# Mutating a minibinder against a PTS EIIB domain

A methionine on a helix of the target, a PTS EIIB type-4 domain-containing protein from Bacillota, marks this binding site. Around it lie other nonpolar side chains, with charged and aromatic residues in the neighbouring loops. The binder is a 63-residue minibinder that presents an N-terminal loop and two helices. All structures and effects on binding described here come from computation, not experiment.

Target sequence: MAKISLVRVDFRLIHGQVVAKWLKQTQATKIIIVNSTLAKDPTMSNIYKMATPANVKCSIVDIDTFVAAWEKNQLGEGIALILFKDVGTTVQAWKKGFPLEQLQIGGLGAGPGRKAVYQNMTLNKEDAAMLKELSGGGVKVFFQATPEDKQMEFEKVDLNF

Starting binder sequence: QVFNFGPLTRREAEQVLPRLRELLAEFERRFREDGNPSEDALAEYRFFRRLVDSLEAYMEQNQ

Backbone model:
């Protein structure tokens, strides 16, 4: 059974330097990127593997493969950092049976219909509703960009849209 | 940013490079058309630019 050290949403995936800090902080032996579009693109997948530190195994999988790997042998062995690009993919994995205890929102960028809710991190109404569903389902949702930042619990953030 | 090219075969690197060049060209076209790109778009472009430069240098050294 792998130790799940962090489950993070970051729209930059691993081409920002912040994920490398989290890999070191958590002592992750592997990173699992759950993204169905990226999993179908071997060329883009290789690009993200090249951005992964040499001492960390990078796997890029779709949602169904991810959930099946959890069901089969709890993601194998080692210390896993699980990375999603968006809230929607995270919620789909959770609804399909991935046991999510805590979710770190590490980066969500600007765009139409999106409002900054903590630092430079944004939500739209759909993201906010999904995070409320996770929180209501017992998941501790918090905002934290870097290891040096304090955690901000989602339940303490004012979501007046 | 330190890149790890060790897991890739030469053939895989040769397949990645044209894809990266197309991605960079699309960013550059968008920046020419949009005089005020977001900091996130600029950071993404700089990441892929560094990756291309590093991969080209790596392939040149390992001919």
């Amino acid at each position: 059974m792998a130790k799940i050290s962090l489950v993070r949403v970051d729209f930059r995936l691993i081409h920002g330097q912040v994920v490398a800090k989290w890999l070191k902080q958590t002592q992750a032996t592997k990173i699992i990127i759950v993204n169905s579009t990226l999993a179908k693109d071997p060329t883009m997948s290789n690009i993200y593997k090249m951005a992964t530190p040499a001492n960390v195994k990078c796997s890029i999988v779709d949602i169904d493969t991810f959930v099946a790997a959890w069901e089969k042998n709890q993601l194998g062995e080692g210390i896993a950092l699980i990375l999603f690009k968006d809230v929607g993919t995270t919620v789909q994995a959770w609804k399909k049976g991935f046991p999510l205890e805590q979710l770190q929102i590490g980066g969500l960028g600007a765009g139409p219909g999106r409002k900054a809710v903590y630092q430079n991190m944004t939500l739209n109404k759909e993201d906010a509703a999904m995070l409320k569903e996770l929180s209501g389902g017992g998941v501790k949702v918090f905002f934290q960009a870097t290891p040096e930042d304090k955690q901000m619990e989602f339940e303490k953030v004012d979501l007046n849209f | 940013q330190v890149f790890n090219f060790g897991p890739l075969t030469r053939r895989e690197a040769e397949q990645v490079l044209p894809r990266l060049r197309e991605l960079l060209a699309e960013f550059e076209r968008r920046f020419r058309e949009d005089g005020n790109p977001s900091e996130d778009a600029l950071a993404e472009y700089r990441f892929f630019r560094r990756l291309v430069d590093s991969l080209e240098a790596y392939m040149e050294q390992n001919q």

At the start, the binder's loop lays F5 and L8 against target M50 and F3 against target A51, while N4 forms a backbone-to-backbone hydrogen bond with that methionine. From the binder's first helix, V16 and L20 cover target I47, and R19 forms a salt bridge with target D41. From the second, D40, E44, F47 and L51 reach target F11, H15 and the nonpolar patch. Each step mutates the working design, meaning the best one so far, and is compared with it.

Step 1. The A43D/M59L variant is predicted to leave the binder better able to bind the target. Both positions lie in the second helix, and neither touches the target steadily before or after, so the contacts do not explain the gain. Both mutations enter the working design.

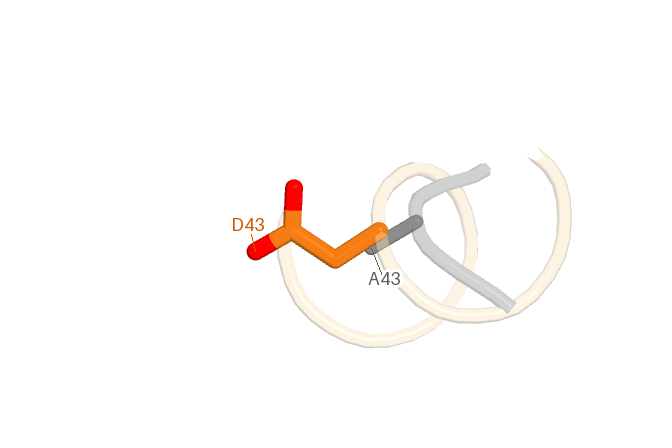
A43D, with the old side chain in gray and the new one in orange; target residues, blue in close-ups, are too distant to be drawn here. Each close-up shows one of several predicted models, with close polar atoms joined by dashes; the text follows the consensus of the predictions, so the two can differ.

Step 2. V16T is expected to leave binding about as it is. In the first helix, valine rests against target T43, I47 and M50, whereas the more polar threonine keeps only M50. Binder F3 and L51 also lose contacts, but D40 and D43 gain hydrogen bonds to target N120 and H15, and binder F47 meets target G16. These changes may cancel out, and the mutation is not kept.

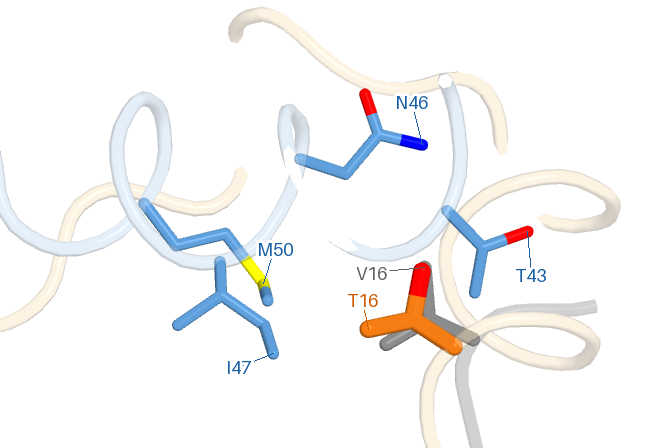
V16T beside target T43, N46, I47 and M50.

Step 3. With E22S, the modelled binder appears to hold the target about as tightly. Neither side chain at this first-helix position makes steady contact, and binder V16 slips off target T43 at no evident cost. The working design stays the same.

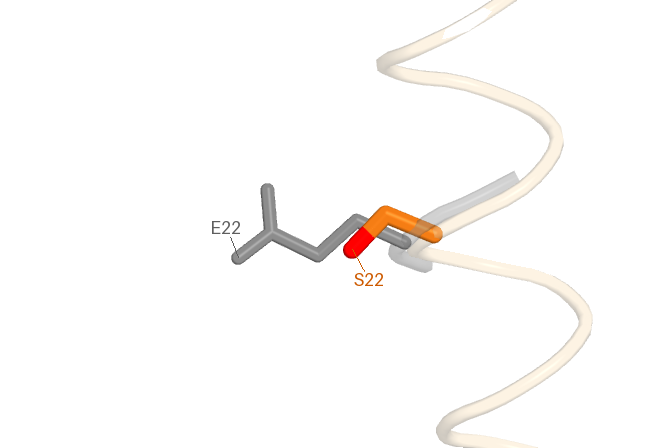
E22S, with no target residue close enough to draw.

Step 4. Computed for D40L/F47L: far weaker binding to the target. In the second helix, D40 touches target F11 and forms a salt bridge with target R12, while F47 lies against target A51. With leucine at both positions, the binder cannot be placed reliably. The lost charge, the lost ring or both could be responsible, and the pair is dropped.

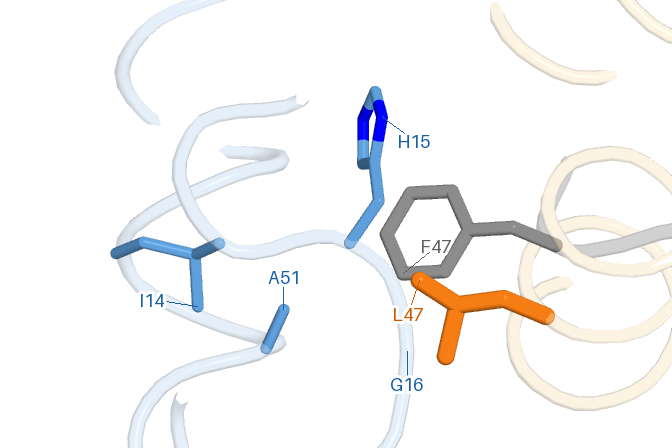
F47L with target I14, H15, G16 and A51.

Step 5. In the prediction, F3W/R19M renders the binder much less sticky toward the target. Tryptophan enlarges a loop residue that sits against target M50 and A51. Methionine removes the charge of binder R19, which pairs with target D41 while lying along T43 and M44. No trustworthy complex emerges to show which change matters more, and neither is kept.

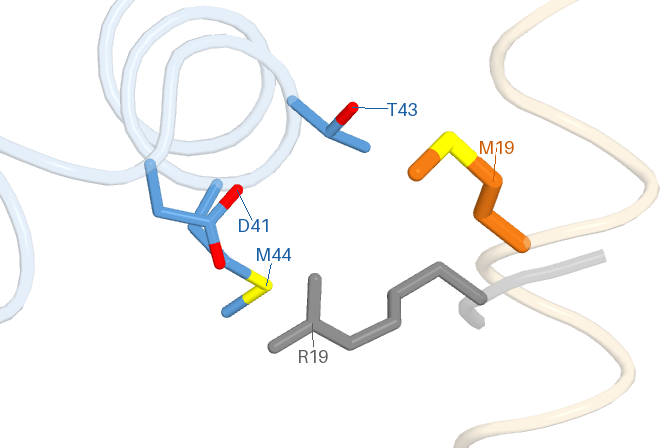
R19M with target D41, T43 and M44.

Step 6. The R19H variant is predicted to leave the binder less able to bind. Histidine still touches target T43 but loses M44 and the salt bridge to D41, and binder L23 also parts from target M44. This single mutation suggests that the site favors arginine's reach and positive charge over a shorter, mostly neutral ring. R19 stays.

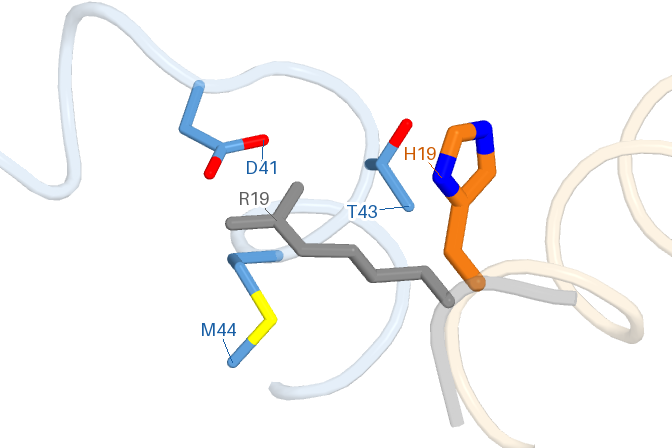
R19H with target D41, T43 and M44.

Step 7. E44Q is expected to improve binding. This second-helix residue moves from target H15 to target R12, although binder L23 loses its contact with target M44. Glutamine keeps glutamate's length without its charge, which may ease the crowding of negative charge beside binder D40 and D43. The mutation joins the working design.

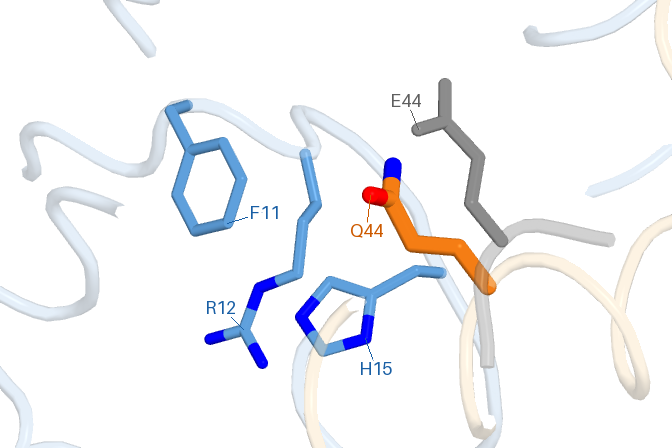
E44Q with target F11, R12 and H15.

Step 8. With R19V/F47H, the modelled binder appears to bind far less tightly. Valine cannot reproduce arginine's salt bridge to target D41, and histidine puts a smaller, more polar ring where phenylalanine meets target H15 and A51. Either could hurt, but the variant's position on the target is too uncertain to tell. Both are discarded.

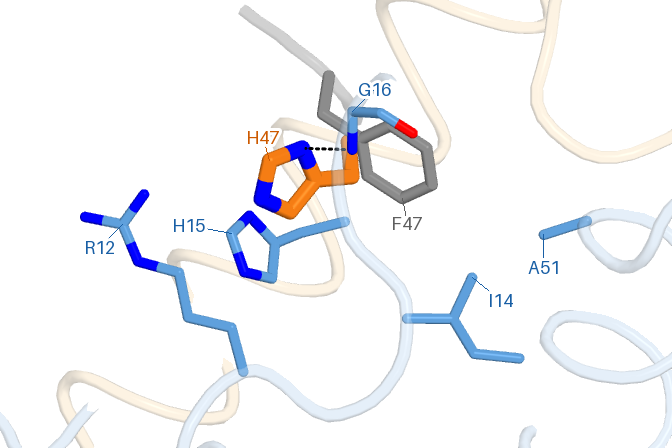
F47H with target R12, I14, H15, G16 and A51.

Step 9. Computed for F3L/V16Q: much weaker binding. Binder F3 only grazes target M50 and A51 at this point, while V16 sits against target I47 and M50. A longer, polar glutamine may suit that greasy patch poorly, though without a dependable structure or a separate test, the loss of the loop's ring cannot be excluded as the cause. The working design is unchanged.

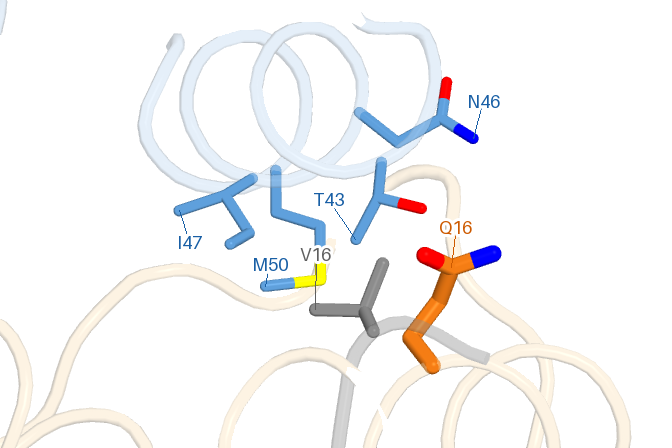
V16Q with target T43, N46, I47 and M50.

Step 10. As modelled, V16A/R19W makes the binder far less sticky toward the target. Alanine trims the side chain facing target I47 and M50, while tryptophan puts a bulky, uncharged ring system opposite target D41. No reliable binding arrangement is found. Step 6 makes the loss of arginine a plausible cause, and the pair is set aside.

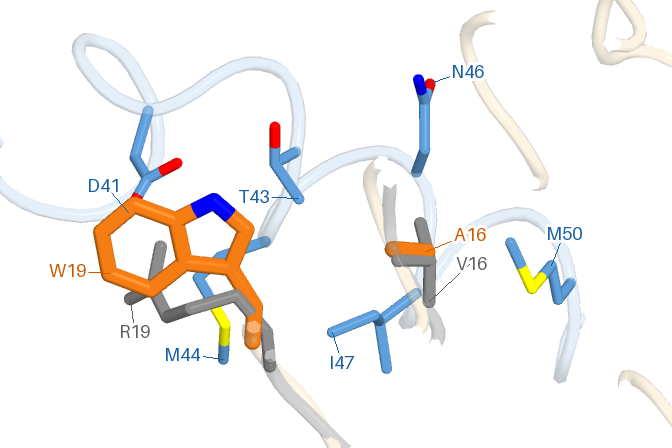
R19W and V16A with target D41, T43, M44, N46, I47 and M50.

Step 11. The P18A/D40G variant is predicted to be better able to bind. Binder position 18 has no steady contact either way, though alanine generally suits a helix better than proline. Glycine at position 40 gives up a salt bridge to target R12 and a hydrogen bond to target N120, and only brushes target F11. However, binder D43 now pairs with target R12, and binder L23 and L55 settle against target M44 and M50, respectively. A more regular helix or the shifted salt bridge could account for the gain. Both mutations are carried forward.

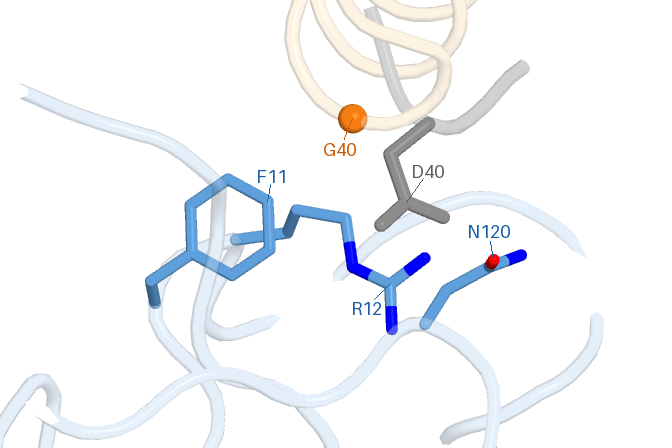
D40G with target F11, R12 and N120.

Step 12. E22S, tried on the updated working design, is expected to leave binding essentially as is. As in step 3, neither glutamate nor serine engages the target steadily, so E22 remains.

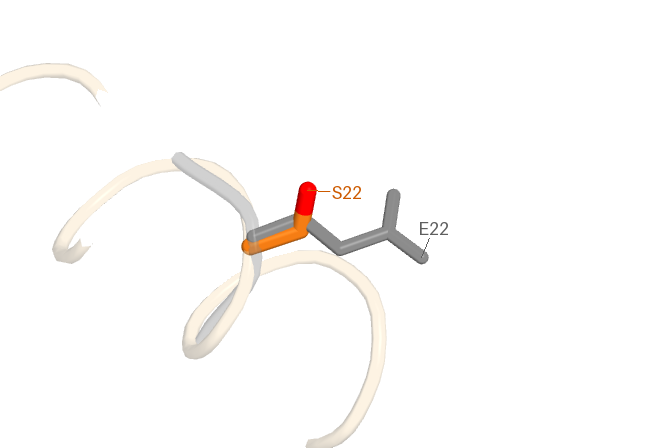
E22S, with no target residue near enough to show.

Step 13. With F5N/Q15R, the binder appears in the model to bind less tightly. Asparagine loses phenylalanine's contact with target M50, and in the same loop Q1 and F3 let go of target G16 and A51. Binder F47 does gain target I14, while position 15 in the first helix merely skims target T43 before and after. A loosened loop is the likelier explanation, although the mutations are not tested apart. Neither is kept.

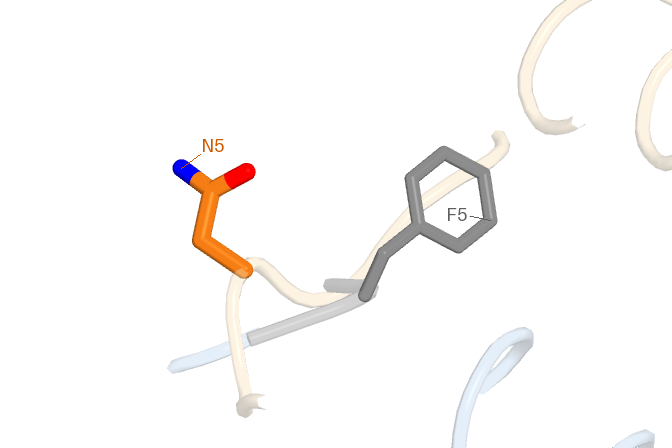
F5N, with the old binder laid onto the new pose and no target residue close enough to draw.

Step 14. Computed for V16A: tighter binding to the target. Valine here touches target M50, whereas alanine meets target I47. Binder R19 also reaches I47 as binder L51 draws back from it, and binder F47 gains target I14. A smaller side chain may let the first helix seat more snugly. V16A is adopted, and its result alone points to R19W as the probable problem in step 10.

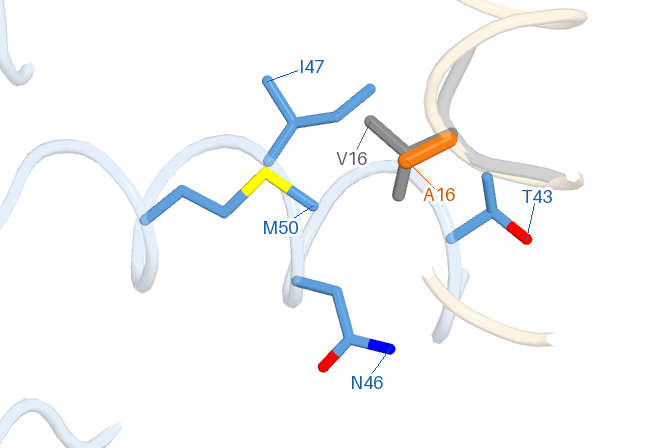
V16A with target T43, N46, I47 and M50.

Step 15. In the prediction, A13P leaves the binder less sticky toward the target. Neither residue makes steady contact, and a new hydrogen bond from binder E12 to target N46 does not explain the decline. Proline lacks a backbone amide hydrogen and may disturb the first helix. The mutation is dropped.

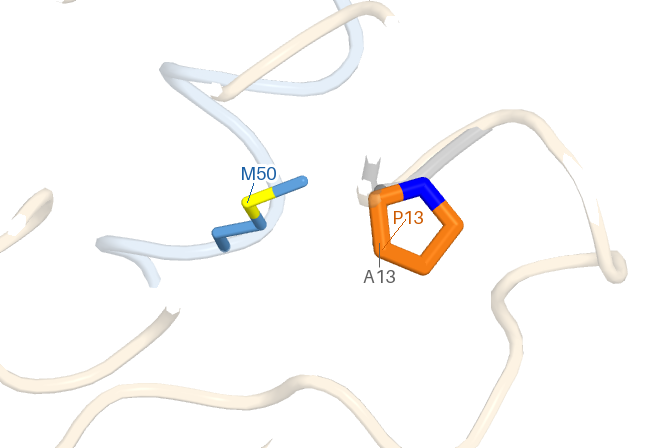
A13P near target M50.

Step 16. A13L/L51A is expected to improve binding. Leucine at position 13 lightly touches target M50, while alanine at position 51 in the second helix gives up faint contacts with target I47 and M50. Binder F3 closes onto target M50, though binder F47 and L55 leave target I14 and M50. Moving bulk from one helix to the other may improve the fit around the methionine, but neither mutation can be credited alone. Both are kept.

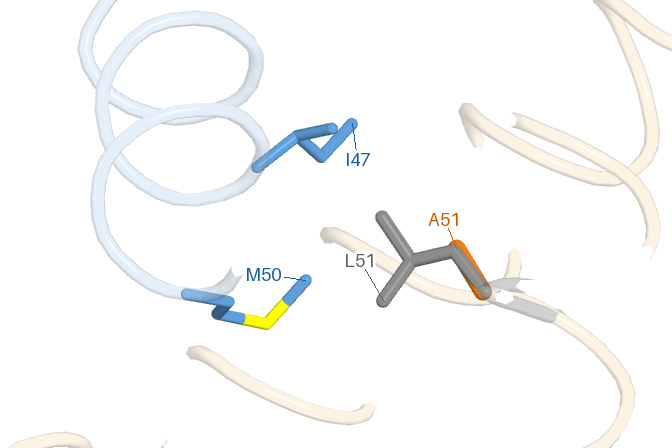
L51A with target I47 and M50.

The best design overall carries A13L/V16A/P18A/D40G/A43D/E44Q/L51A/M59L. Its complex is modelled with confidence, and it is predicted to bind far better than the starting design.

Final binder sequence: QVFNFGPLTRRELEQALARLRELLAEFERRFREDGNPSEGALDQYRFFRRAVDSLEAYLEQNQ

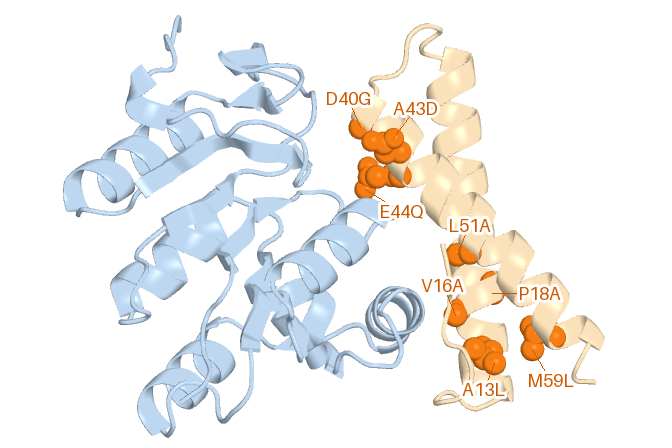
The whole final complex, with the target in pale blue, the binder in pale orange and side chains that differ from the start as orange spheres.

The predictions favor a binder that surrounds target M50 with nonpolar loop residues, here F3, F5 and L8, supported by hydrogen bonds from Q1 and N4 to the target backbone. On the first helix, they favor a small alanine at position 16 and leucines at 20 and 23 over target I47 and M44. Position 19 calls for a long, positive arginine to reach target D41: every variant that replaces it is predicted to bind more weakly.

On the second helix, the favored design sets aromatic F47 against target H15 and A51, and meets target R12 with acidic D43 and neutral Q44. The predictions argue against proline at binder position 13 and, less certainly because they come from paired mutations, against a long polar residue at 16 or replacing the phenylalanines at 3, 5 and 47.